The target is the HicB-like antitoxin of toxin-antitoxin system domain-containing protein.

Target sequence: MRYTVVIEKGETSYGAYVPDLPGCVAVGETLEEIKQMIAEAIEFHLEGMLEDGLPIPKPTSIAHEVEVANYIKT

Starting minibinder: SRKEEEIIEAFKEFIVAFANNRPEAAEIAERLYKLVEENVDSPAFKMYARTIYILLKGGEYKPFREDLILFAKNFLKAYKRMINQ

Modelled complex:
């Protein structure tokens, strides 16, 4: 089972969230760290859902990238 | 314990302040982080308090706003379970 993760690069760190798991977030100083931290955060989130007797959300989100013209630096 | 009650109250204050977009939310997050670091022997809870603090300090929480509120609520729930065991 795989959940889609969105990683946001900031000025000093990376943040991550999981579209199919509202409230599942993590931070990391490097890309390698944020990948590890969000994996641990997912496990923590799912364990909490099981303790609450909640059904595990089915992963339904898919990431898609679209190339666009360069409008930002004119 | 008294420190446990302080931590619970700081979580509640953070959630309310952040949900209402109040400027003091960052200061409350820092206070919460220090309380957890000084008083909680769980590496997981220390890391999650650090997560809230760093996201608010860096201003990078904007894409995560709704998720961060839910994270804080789930963290408070998990903390209450831990101390009531």
């Amino acid at each position: 089972m795989r959940y889609t993760v969105v990683i946001e690069k900031g000025e000093t760190s990376y943040g991550a969230y999981v579209p199919d798991l509202p409230g599942c977030v993590a931070v990391g100083e490097t890309l390698e760290e944020i990948k590890q931290m969000i994996a641990e955060a997912i496990e923590f989130h799912l364990e909490g859902m099981l303790e609450d007797g909640l059904p595990i959300p089915k992963p339904t989100s898919i990431a898609h990238e679209v190339e666009v013209a360069n409008y930002i630096k004119t | 314990s008294r420190k446990e009650e302080e931590i619970i109250e700081a979580f509640k204050e953070f959630i309310v302040a952040f949900a209402n977009n109040r400027p003091e939310a960052a200061e409350i997050a820092e206070r919460l982080y220090k309380l957890v670091e000084e008083n909680v022997d769980s590496p997981a809870f220390k890391m999650y308090a650090r997560t809230i603090y760093i996201l608010l300090k860096g201003g990078e929480y904007k894409p995560f706003r709704e998720d961060l509120i839910l994270f804080a609520k789930n963290f408070l729930k998990a903390y209450k379970r831990m101390i009531n065991q």

All structures and binding effects described here were computed, and none was measured.

## Variant 1: F64M and A78I

With F64M and A78I introduced, the binder's predicted affinity for the target fell. An aromatic ring in a binder loop became a flexible methionine, and a small alanine in helix 4 became a branched isoleucine. Neither the starting design nor this variant could be placed reliably on the target, so no contacts explained the drop. The starting design remained the current lead.

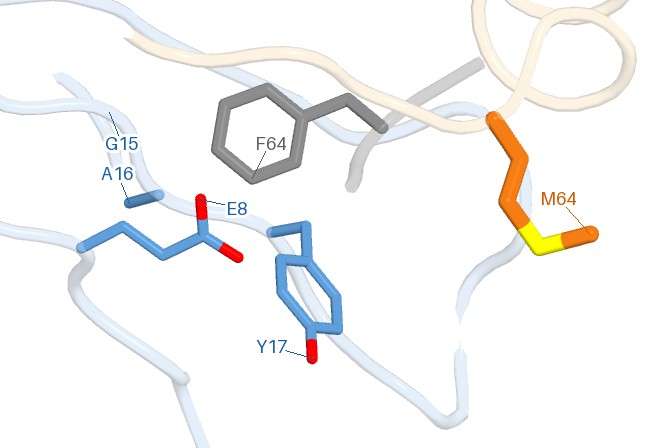
F64M near target Glu8, Gly15, Ala16 and Tyr17, with the old side chain in gray, the new one in orange and target residues in blue. These views use one predicted model apiece and draw its polar contacts as dashes; some don't hold up in repeat predictions, and the text doesn't count them.

## Variant 2: E60P and R81A

Introducing E60P and R81A lowered predicted binding. Proline removed a negative charge and restricted the backbone of the binder's loop, while alanine removed a positive charge from helix 4. There was again no dependable model of the complex to show which substitution mattered.

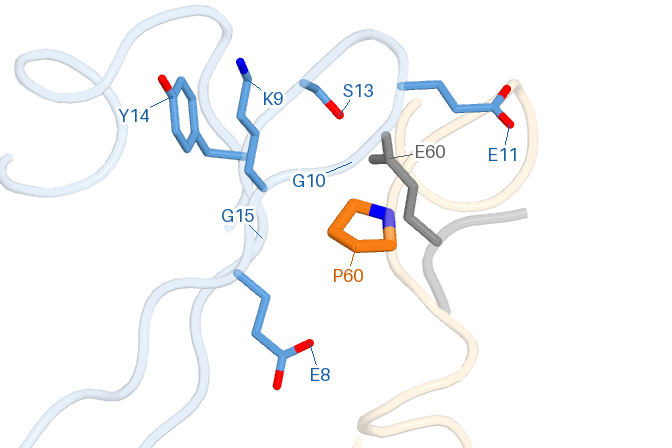
E60P beside target Glu8, Gly10, Glu11 and Ser13.

## Variant 3: Y48V and R81N

For Y48V and R81N, computed binding went down. Both shortened a binder side chain, taking an aromatic ring from helix 3 and a charge from helix 4. The binder's position on the target stayed uncertain, leaving the cause open.

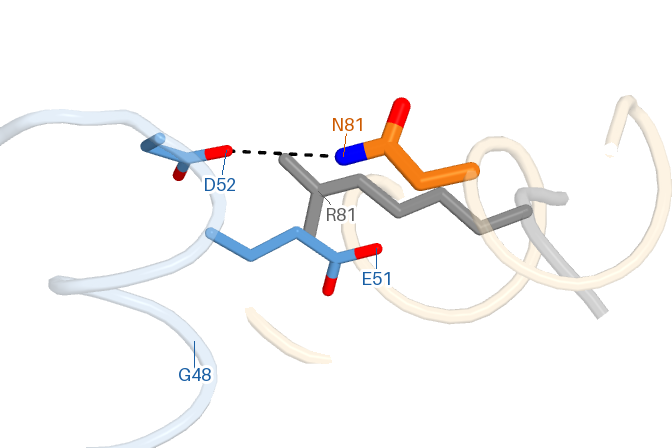
R81N with target Gly48, Glu51 and Asp52.

## Variant 4: A44K and F75M

With A44K and F75M, the modelled affinity rose, and the binder took up a well-defined position. Its new Lys44, in helix 3, lay against target Phe44 and formed a salt bridge with target Glu47. Binder Met75 reached the same target ring from helix 4.

Lysine plausibly suited this spot because its hydrocarbon stem can cover an aromatic ring while its charged tip meets an acid, and alanine is too short to do both. Methionine may also have fitted more easily than a rigid phenylalanine. Their contributions could not be separated, and both were carried forward in the current lead.

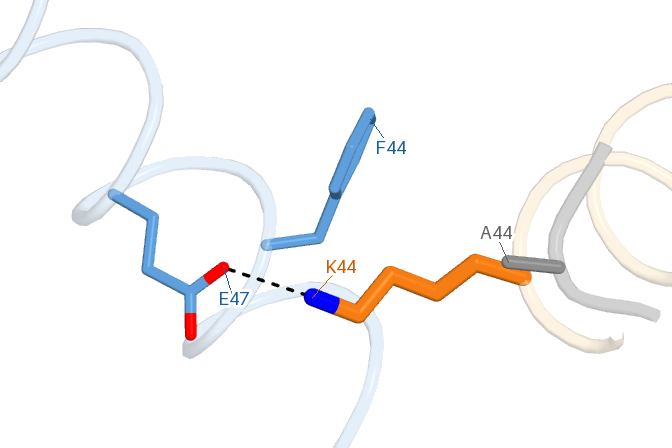
A44K alongside target Phe44 and Glu47.

## Variant 5: K44Y and T51R

Next came K44Y and T51R. Predicted binding was greatly diminished, and the binder no longer had a reliable placement. Tyrosine could not supply the charge that binder Lys44 had offered target Glu47. Binder Thr51 had nestled against the target strand at Val25, Ala26 and Val27, a nonpolar stretch where a long, charged arginine would probably fit poorly. Either substitution could have done the damage.

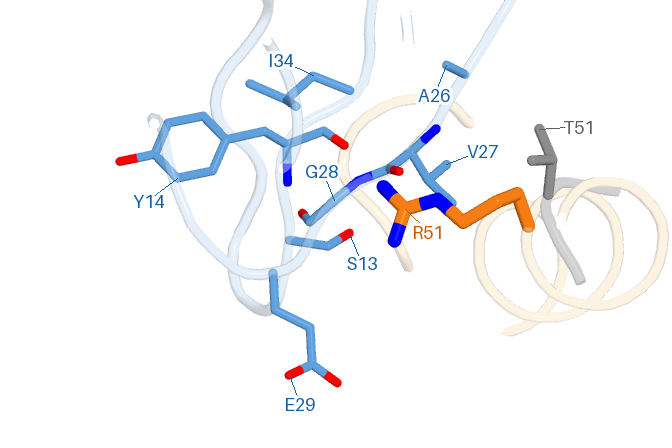
T51R, with the variant laid onto the earlier design's pose, near target Ala26, Val27, Gly28 and Glu29.

## Variant 6: K44L and L68R

The prediction for K44L and L68R was that binding was down, and the complex became too uncertain to read. Leucine kept a greasy side chain at binder position 44 but gave up the charge needed for the salt bridge. Binder Leu68 had only grazed target Val25, though arginine there may have brought a charge too near a hydrophobic surface.

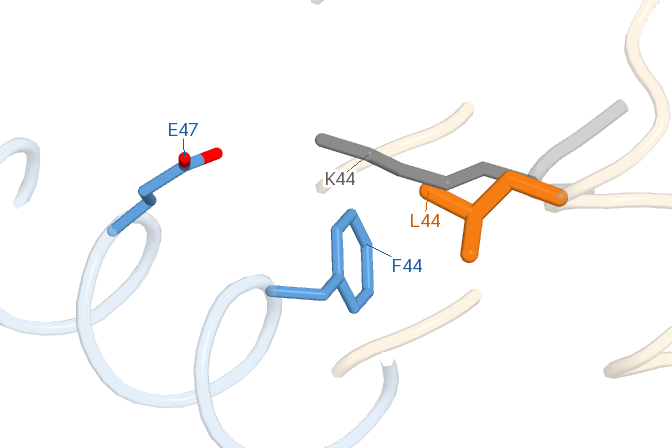
K44L next to target Phe44 and Glu47.

## Variant 7: M47N and D67F

With M47N and D67F introduced, the expected affinity fell, and no clear binding arrangement emerged. In the current lead, binder Met47 only brushed target Met37 and Glu40, whereas binder Asp67 sat against target Gly23 and hydrogen bonded to its backbone. A phenylalanine side chain cannot make that bond, which offers one explanation, although M47N may have contributed.

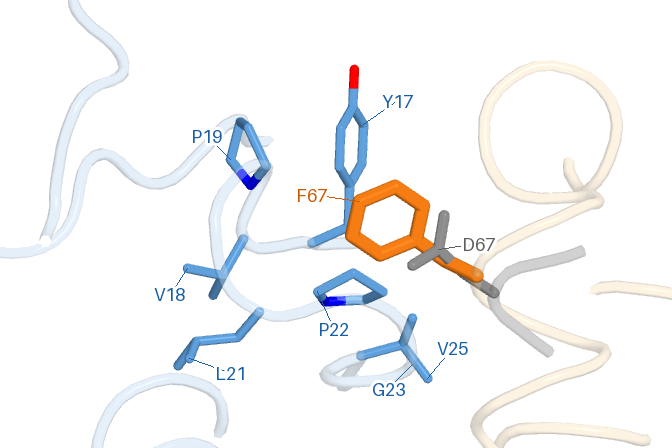
D67F among target Tyr17, Pro22, Gly23 and Val25.

## Variant 8: E60D and F64Y

Introducing E60D and F64Y left predicted binding about the same. Binder Glu60 had touched target Gly10 and hydrogen bonded to Ser13, while the shorter aspartate only skimmed that target loop. Binder Phe64 had covered target Gly15, Ala16 and Tyr17, and tyrosine kept just the Tyr17 contact.

Binder Asp67 and Arg81 also lost their packing against target Gly23 and Glu51, respectively. The thinner contacts did not explain the level outcome, and the current lead was kept.

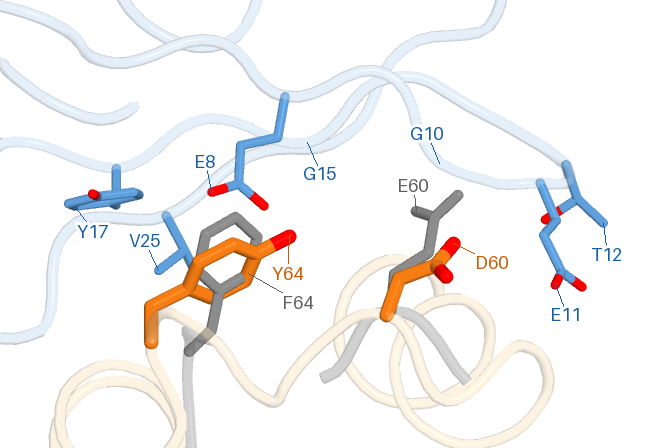
F64Y and E60D with target Gly10, Glu11, Thr12, Gly15 and Tyr17.

## Variant 9: K44F

For K44F alone, computed binding went down, and the binder's placement became uncertain. Pairing an aromatic ring with target Phe44 might look attractive, but the binder's lysine already touched that ring and also paired with target Glu47. In line with the tyrosine and leucine variants, this single substitution suggested that hydrophobic bulk could not replace a positive charge here.

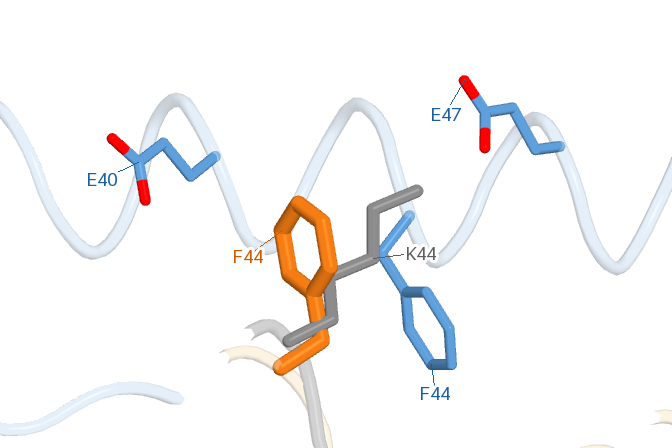
K44F near target Glu40, Phe44 and Glu47.

## Variant 10: P43R

With P43R, the predicted affinity rose. Binder Pro43, in helix 3, had made no lasting contact with the target, whereas arginine formed a salt bridge with target Glu40. Elsewhere, binder Phe64 gained contact with target Glu8, and binder Arg81 stopped resting on target Glu51.

The gain probably came from giving the acidic target helix another positive partner, though removing proline may also have eased the binder's backbone. Arg43 joined Lys44 and Met75 in the current lead.

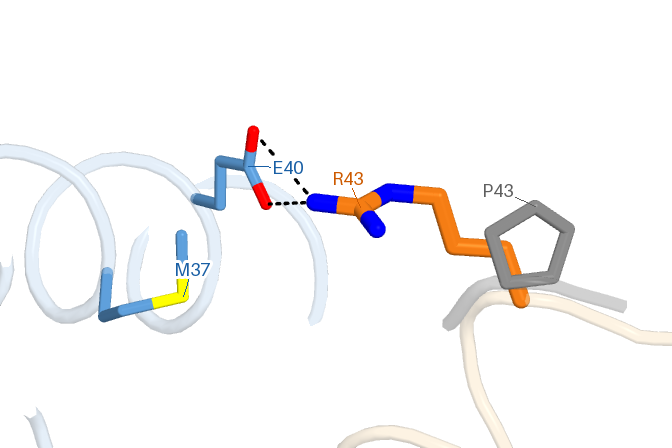
P43R beside target Met37 and Glu40.

## Variant 11: Y48Q and F71L

Here Y48Q and F71L were examined. Modelled binding was greatly enhanced. Binder Tyr48 had leaned on target Phe44, and glutamine kept that contact while adding a hydrogen bond to the backbone of target Val25. Binder Phe71 had pressed against target Gly23 and Val25, while the smaller leucine made only glancing contact with target Gly23 and Phe44.

The neighbours shifted too. Binder Lys44 now bridged to both target Glu43 and Glu47, and binder Phe45 met target Phe44 as binder Met47 left it. Glutamine's amide may have satisfied an exposed strand backbone while the loss of bulky rings let helix 3 settle better. Neither substitution could be credited alone, and both entered the current lead.

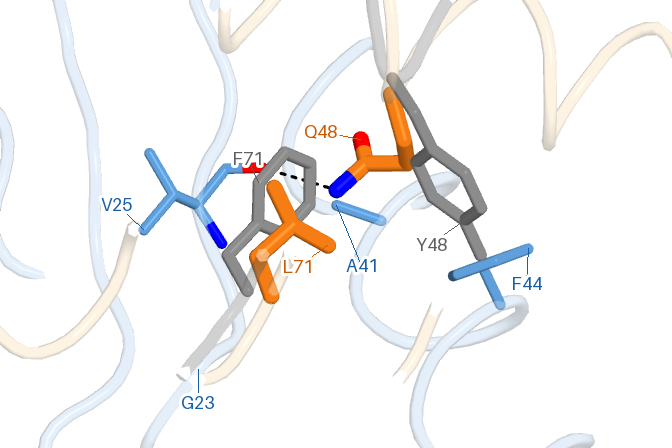
Y48Q and F71L with target Gly23, Val25, Ala41 and Phe44.

## Variant 12: F45W and L71V

The call for F45W and L71V was that predicted binding was sharply down, with no trustworthy bound structure. Binder Phe45 had rested on target Phe44, and the larger tryptophan may have crowded that junction. Binder Leu71 had touched the target only lightly, but valine is shorter and less comfortable in a helix, so it could have disturbed the binder itself.

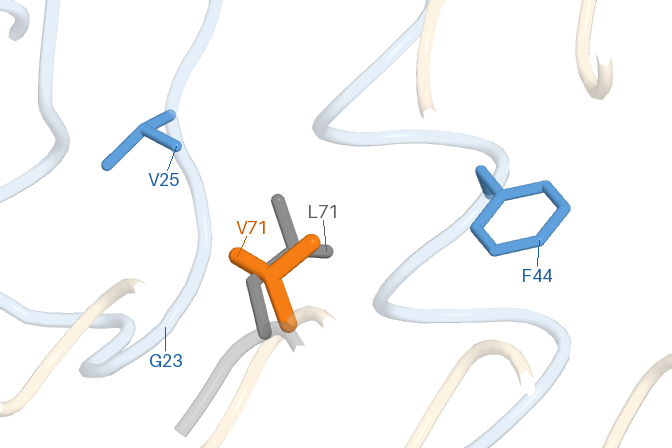
L71V near target Gly23, Val25 and Phe44.

## Variant 13: F64Q and L68H

With F64Q and L68H introduced, the computed affinity fell steeply. Binder Phe64 had spread across target Glu8, Gly15, Ala16, Tyr17 and Val25, with binder Leu68 just reaching Val25. Neither replacement held a stable contact.

Binder Gln48 and Glu60 picked up new contacts, but binder Lys44 and Met47 lost packing along the target helix. Losing the ring was the likelier problem, since glycine and alanine leave a shallow surface that a flat aromatic group covers well.

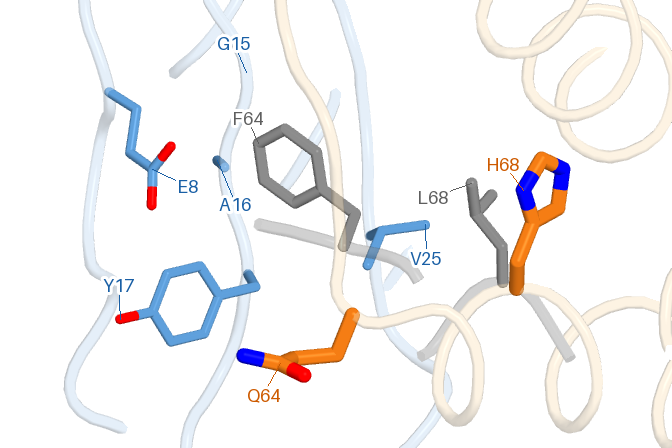
F64Q and L68H with target Glu8, Gly15, Ala16, Tyr17 and Val25.

## Variant 14: L70K and L71F

Introducing L70K and L71F lowered the expected binding. Lysine at binder position 70 lay on target Pro22 and Gly23 as leucine had, and the restored Phe71 regained its contacts with target Gly23 and Val25.

Binder Glu60 gained hydrogen bonds to target Thr12 and Ser13, yet binder Lys44 came off target Phe44, and binder Met47 off target Glu40 and Ala41. Extra bulk at position 71 may have nudged helix 3 away, although a cost from the new lysine could not be excluded.

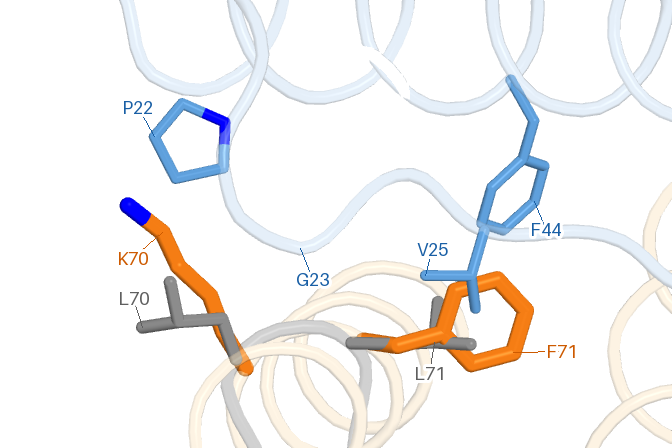
L70K and L71F beside target Pro22, Gly23, Val25 and Phe44.

## Variant 15: R43N and I54L

For R43N and I54L, predicted binding went down. The short, neutral asparagine lost the salt bridge to target Glu40, while leucine at binder position 54 preserved the contact with target Val27. Binder Gln48 also gave up its hydrogen bond to target Val25 and gained packing against target Ala41. Given the earlier effect of P43R alone, removing arginine was the more likely cause.

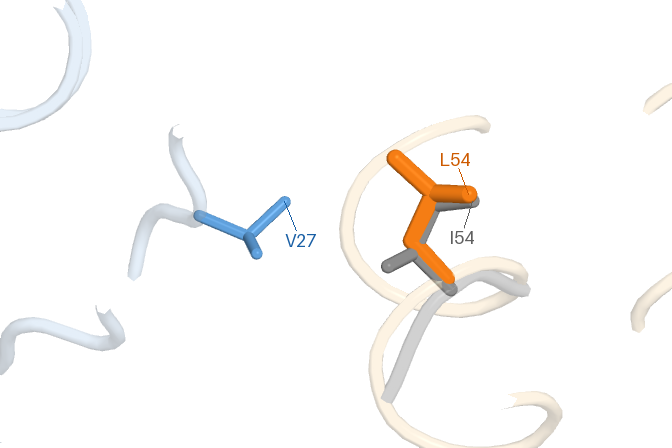
I54L next to target Val27.

## Variant 16: K44R and E60D

With K44R and E60D, the modelled affinity stayed roughly where it was. Binder Lys44 had paired with target Glu43 and Glu47. Arginine paired with target Glu40 instead and lay along target Glu43 and Phe44, suggesting that either long, positive side chain could serve.

Binder Glu60 had touched target Gly10 and hydrogen bonded to the backbone of target Glu11, but also sat near that residue's negative charge. Aspartate made only faint contact, perhaps shedding attraction and repulsion together. Neither substitution was carried forward.

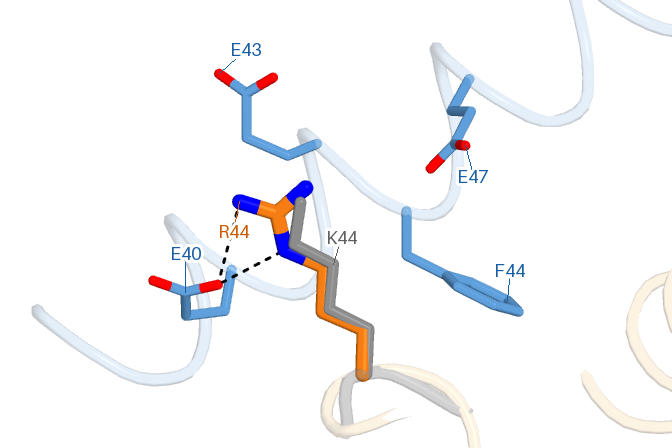
K44R among target Glu40, Glu43, Phe44 and Glu47.

## Variant 17: L70F and R81N

This variant combined L70F and R81N. Predicted binding was strongly diminished. Binder Arg81 had lain against target Glu51 and formed salt bridges with it and target Asp52, and asparagine scarcely reached either. At binder position 70, phenylalanine kept the contact with target Pro22 but lost Gly23. The missing charge pairing seemed the larger loss, though the two effects were not separated.

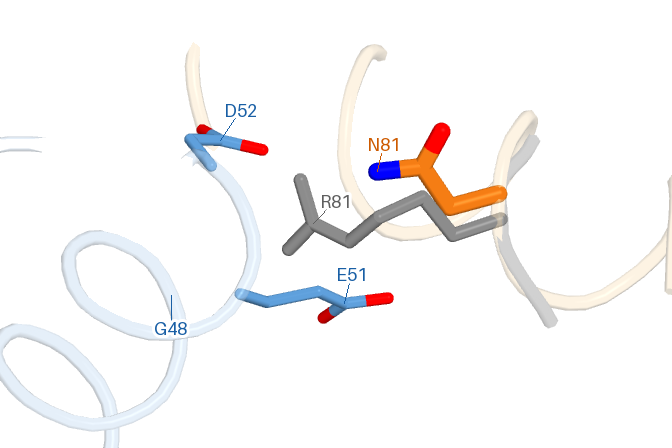
R81N near target Gly48, Glu51 and Asp52.

## Variant 18: Q48S and L70M

The prediction for Q48S and L70M was that binding was down. Serine at binder position 48 was apparently too short to reach either the backbone of target Val25 or the ring of target Phe44. Methionine sat more loosely on target Pro22 and Gly23 than leucine had. Binder Leu71 gained contact with target Val25, but binder Asp67 and Met75 lost packing against target Gly23 and Phe44, respectively.

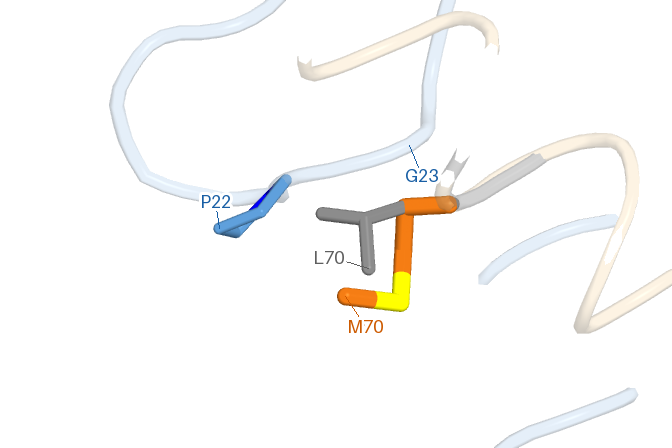
L70M beside target Pro22 and Gly23.

## Variant 19: F64W

With F64W introduced, the predicted affinity fell a long way. Tryptophan still covered target Gly15, Ala16, Tyr17 and Val25, but neither it nor binder Pro63 retained contact with target Glu8. Binder Gln48 also lost its hydrogen bond to the target backbone. The larger ring probably shifted the binder enough to spoil interactions beyond its own site.

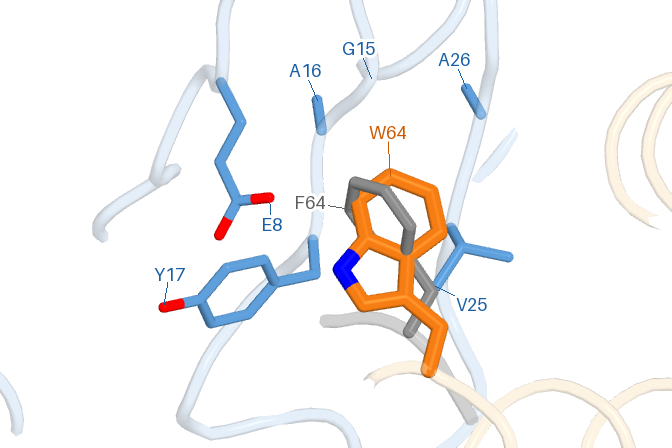
F64W with target Glu8, Gly15, Ala16, Tyr17 and Val25.

## The final design

The best design overall was variant 11, which carried P43R, A44K, Y48Q, F71L and F75M. It was predicted to bind far better than the start, through a confidently modelled interface.

Final sequence: SRKEEEIIEAFKEFIVAFANNRPEAAEIAERLYKLVEENVDSRKFKMQARTIYILLKGGEYKPFREDLILLAKNMLKAYKRMINQ

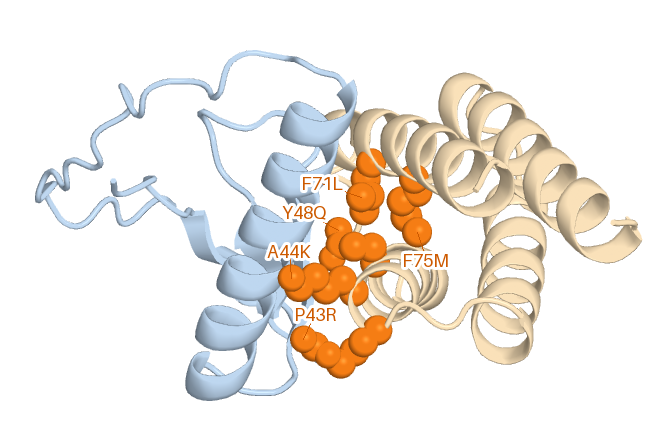
The whole final complex, with the target in pale blue, the binder in pale orange and side chains that differ from the start as orange spheres.

## What this target wants from a binder

The predictions favored long, positive side chains along the target's acidic helix. Binder Arg43 met target Glu40, binder Lys44 met target Glu43 and Glu47, and binder Lys77 and Arg81 engaged the patch formed by target Glu51 and Asp52. Arginine appeared acceptable at position 44, but every variant that neutralized binder position 43, 44 or 81 fared worse.

They also favored nonpolar packing of the right size. Binder Phe45, Met75 and the stem of Lys44 gathered around target Phe44. Binder Thr51, Ile54 and Leu55 covered the target strand around Val27, and binder Leu70 rested on target Pro22 and Gly23. Binder position 64 preferred a single aromatic ring over target Gly15 to Tyr17, with tyrosine apparently tolerated and tryptophan strongly disfavored. Leucine looked best at binder position 71, though it was only compared in paired substitutions.

Finally, the models favored polar side chains able to reach the target's backbone, with binder Gln48 bonding to target Val25 and binder Asp67 to target Gly23. Replacing these, or putting arginine at binder position 51 or 68 beside the nonpolar strand, accompanied weaker predicted binding. Those warnings also came from paired substitutions, so they are less certain than the case against tryptophan at binder position 64 or phenylalanine at binder position 44.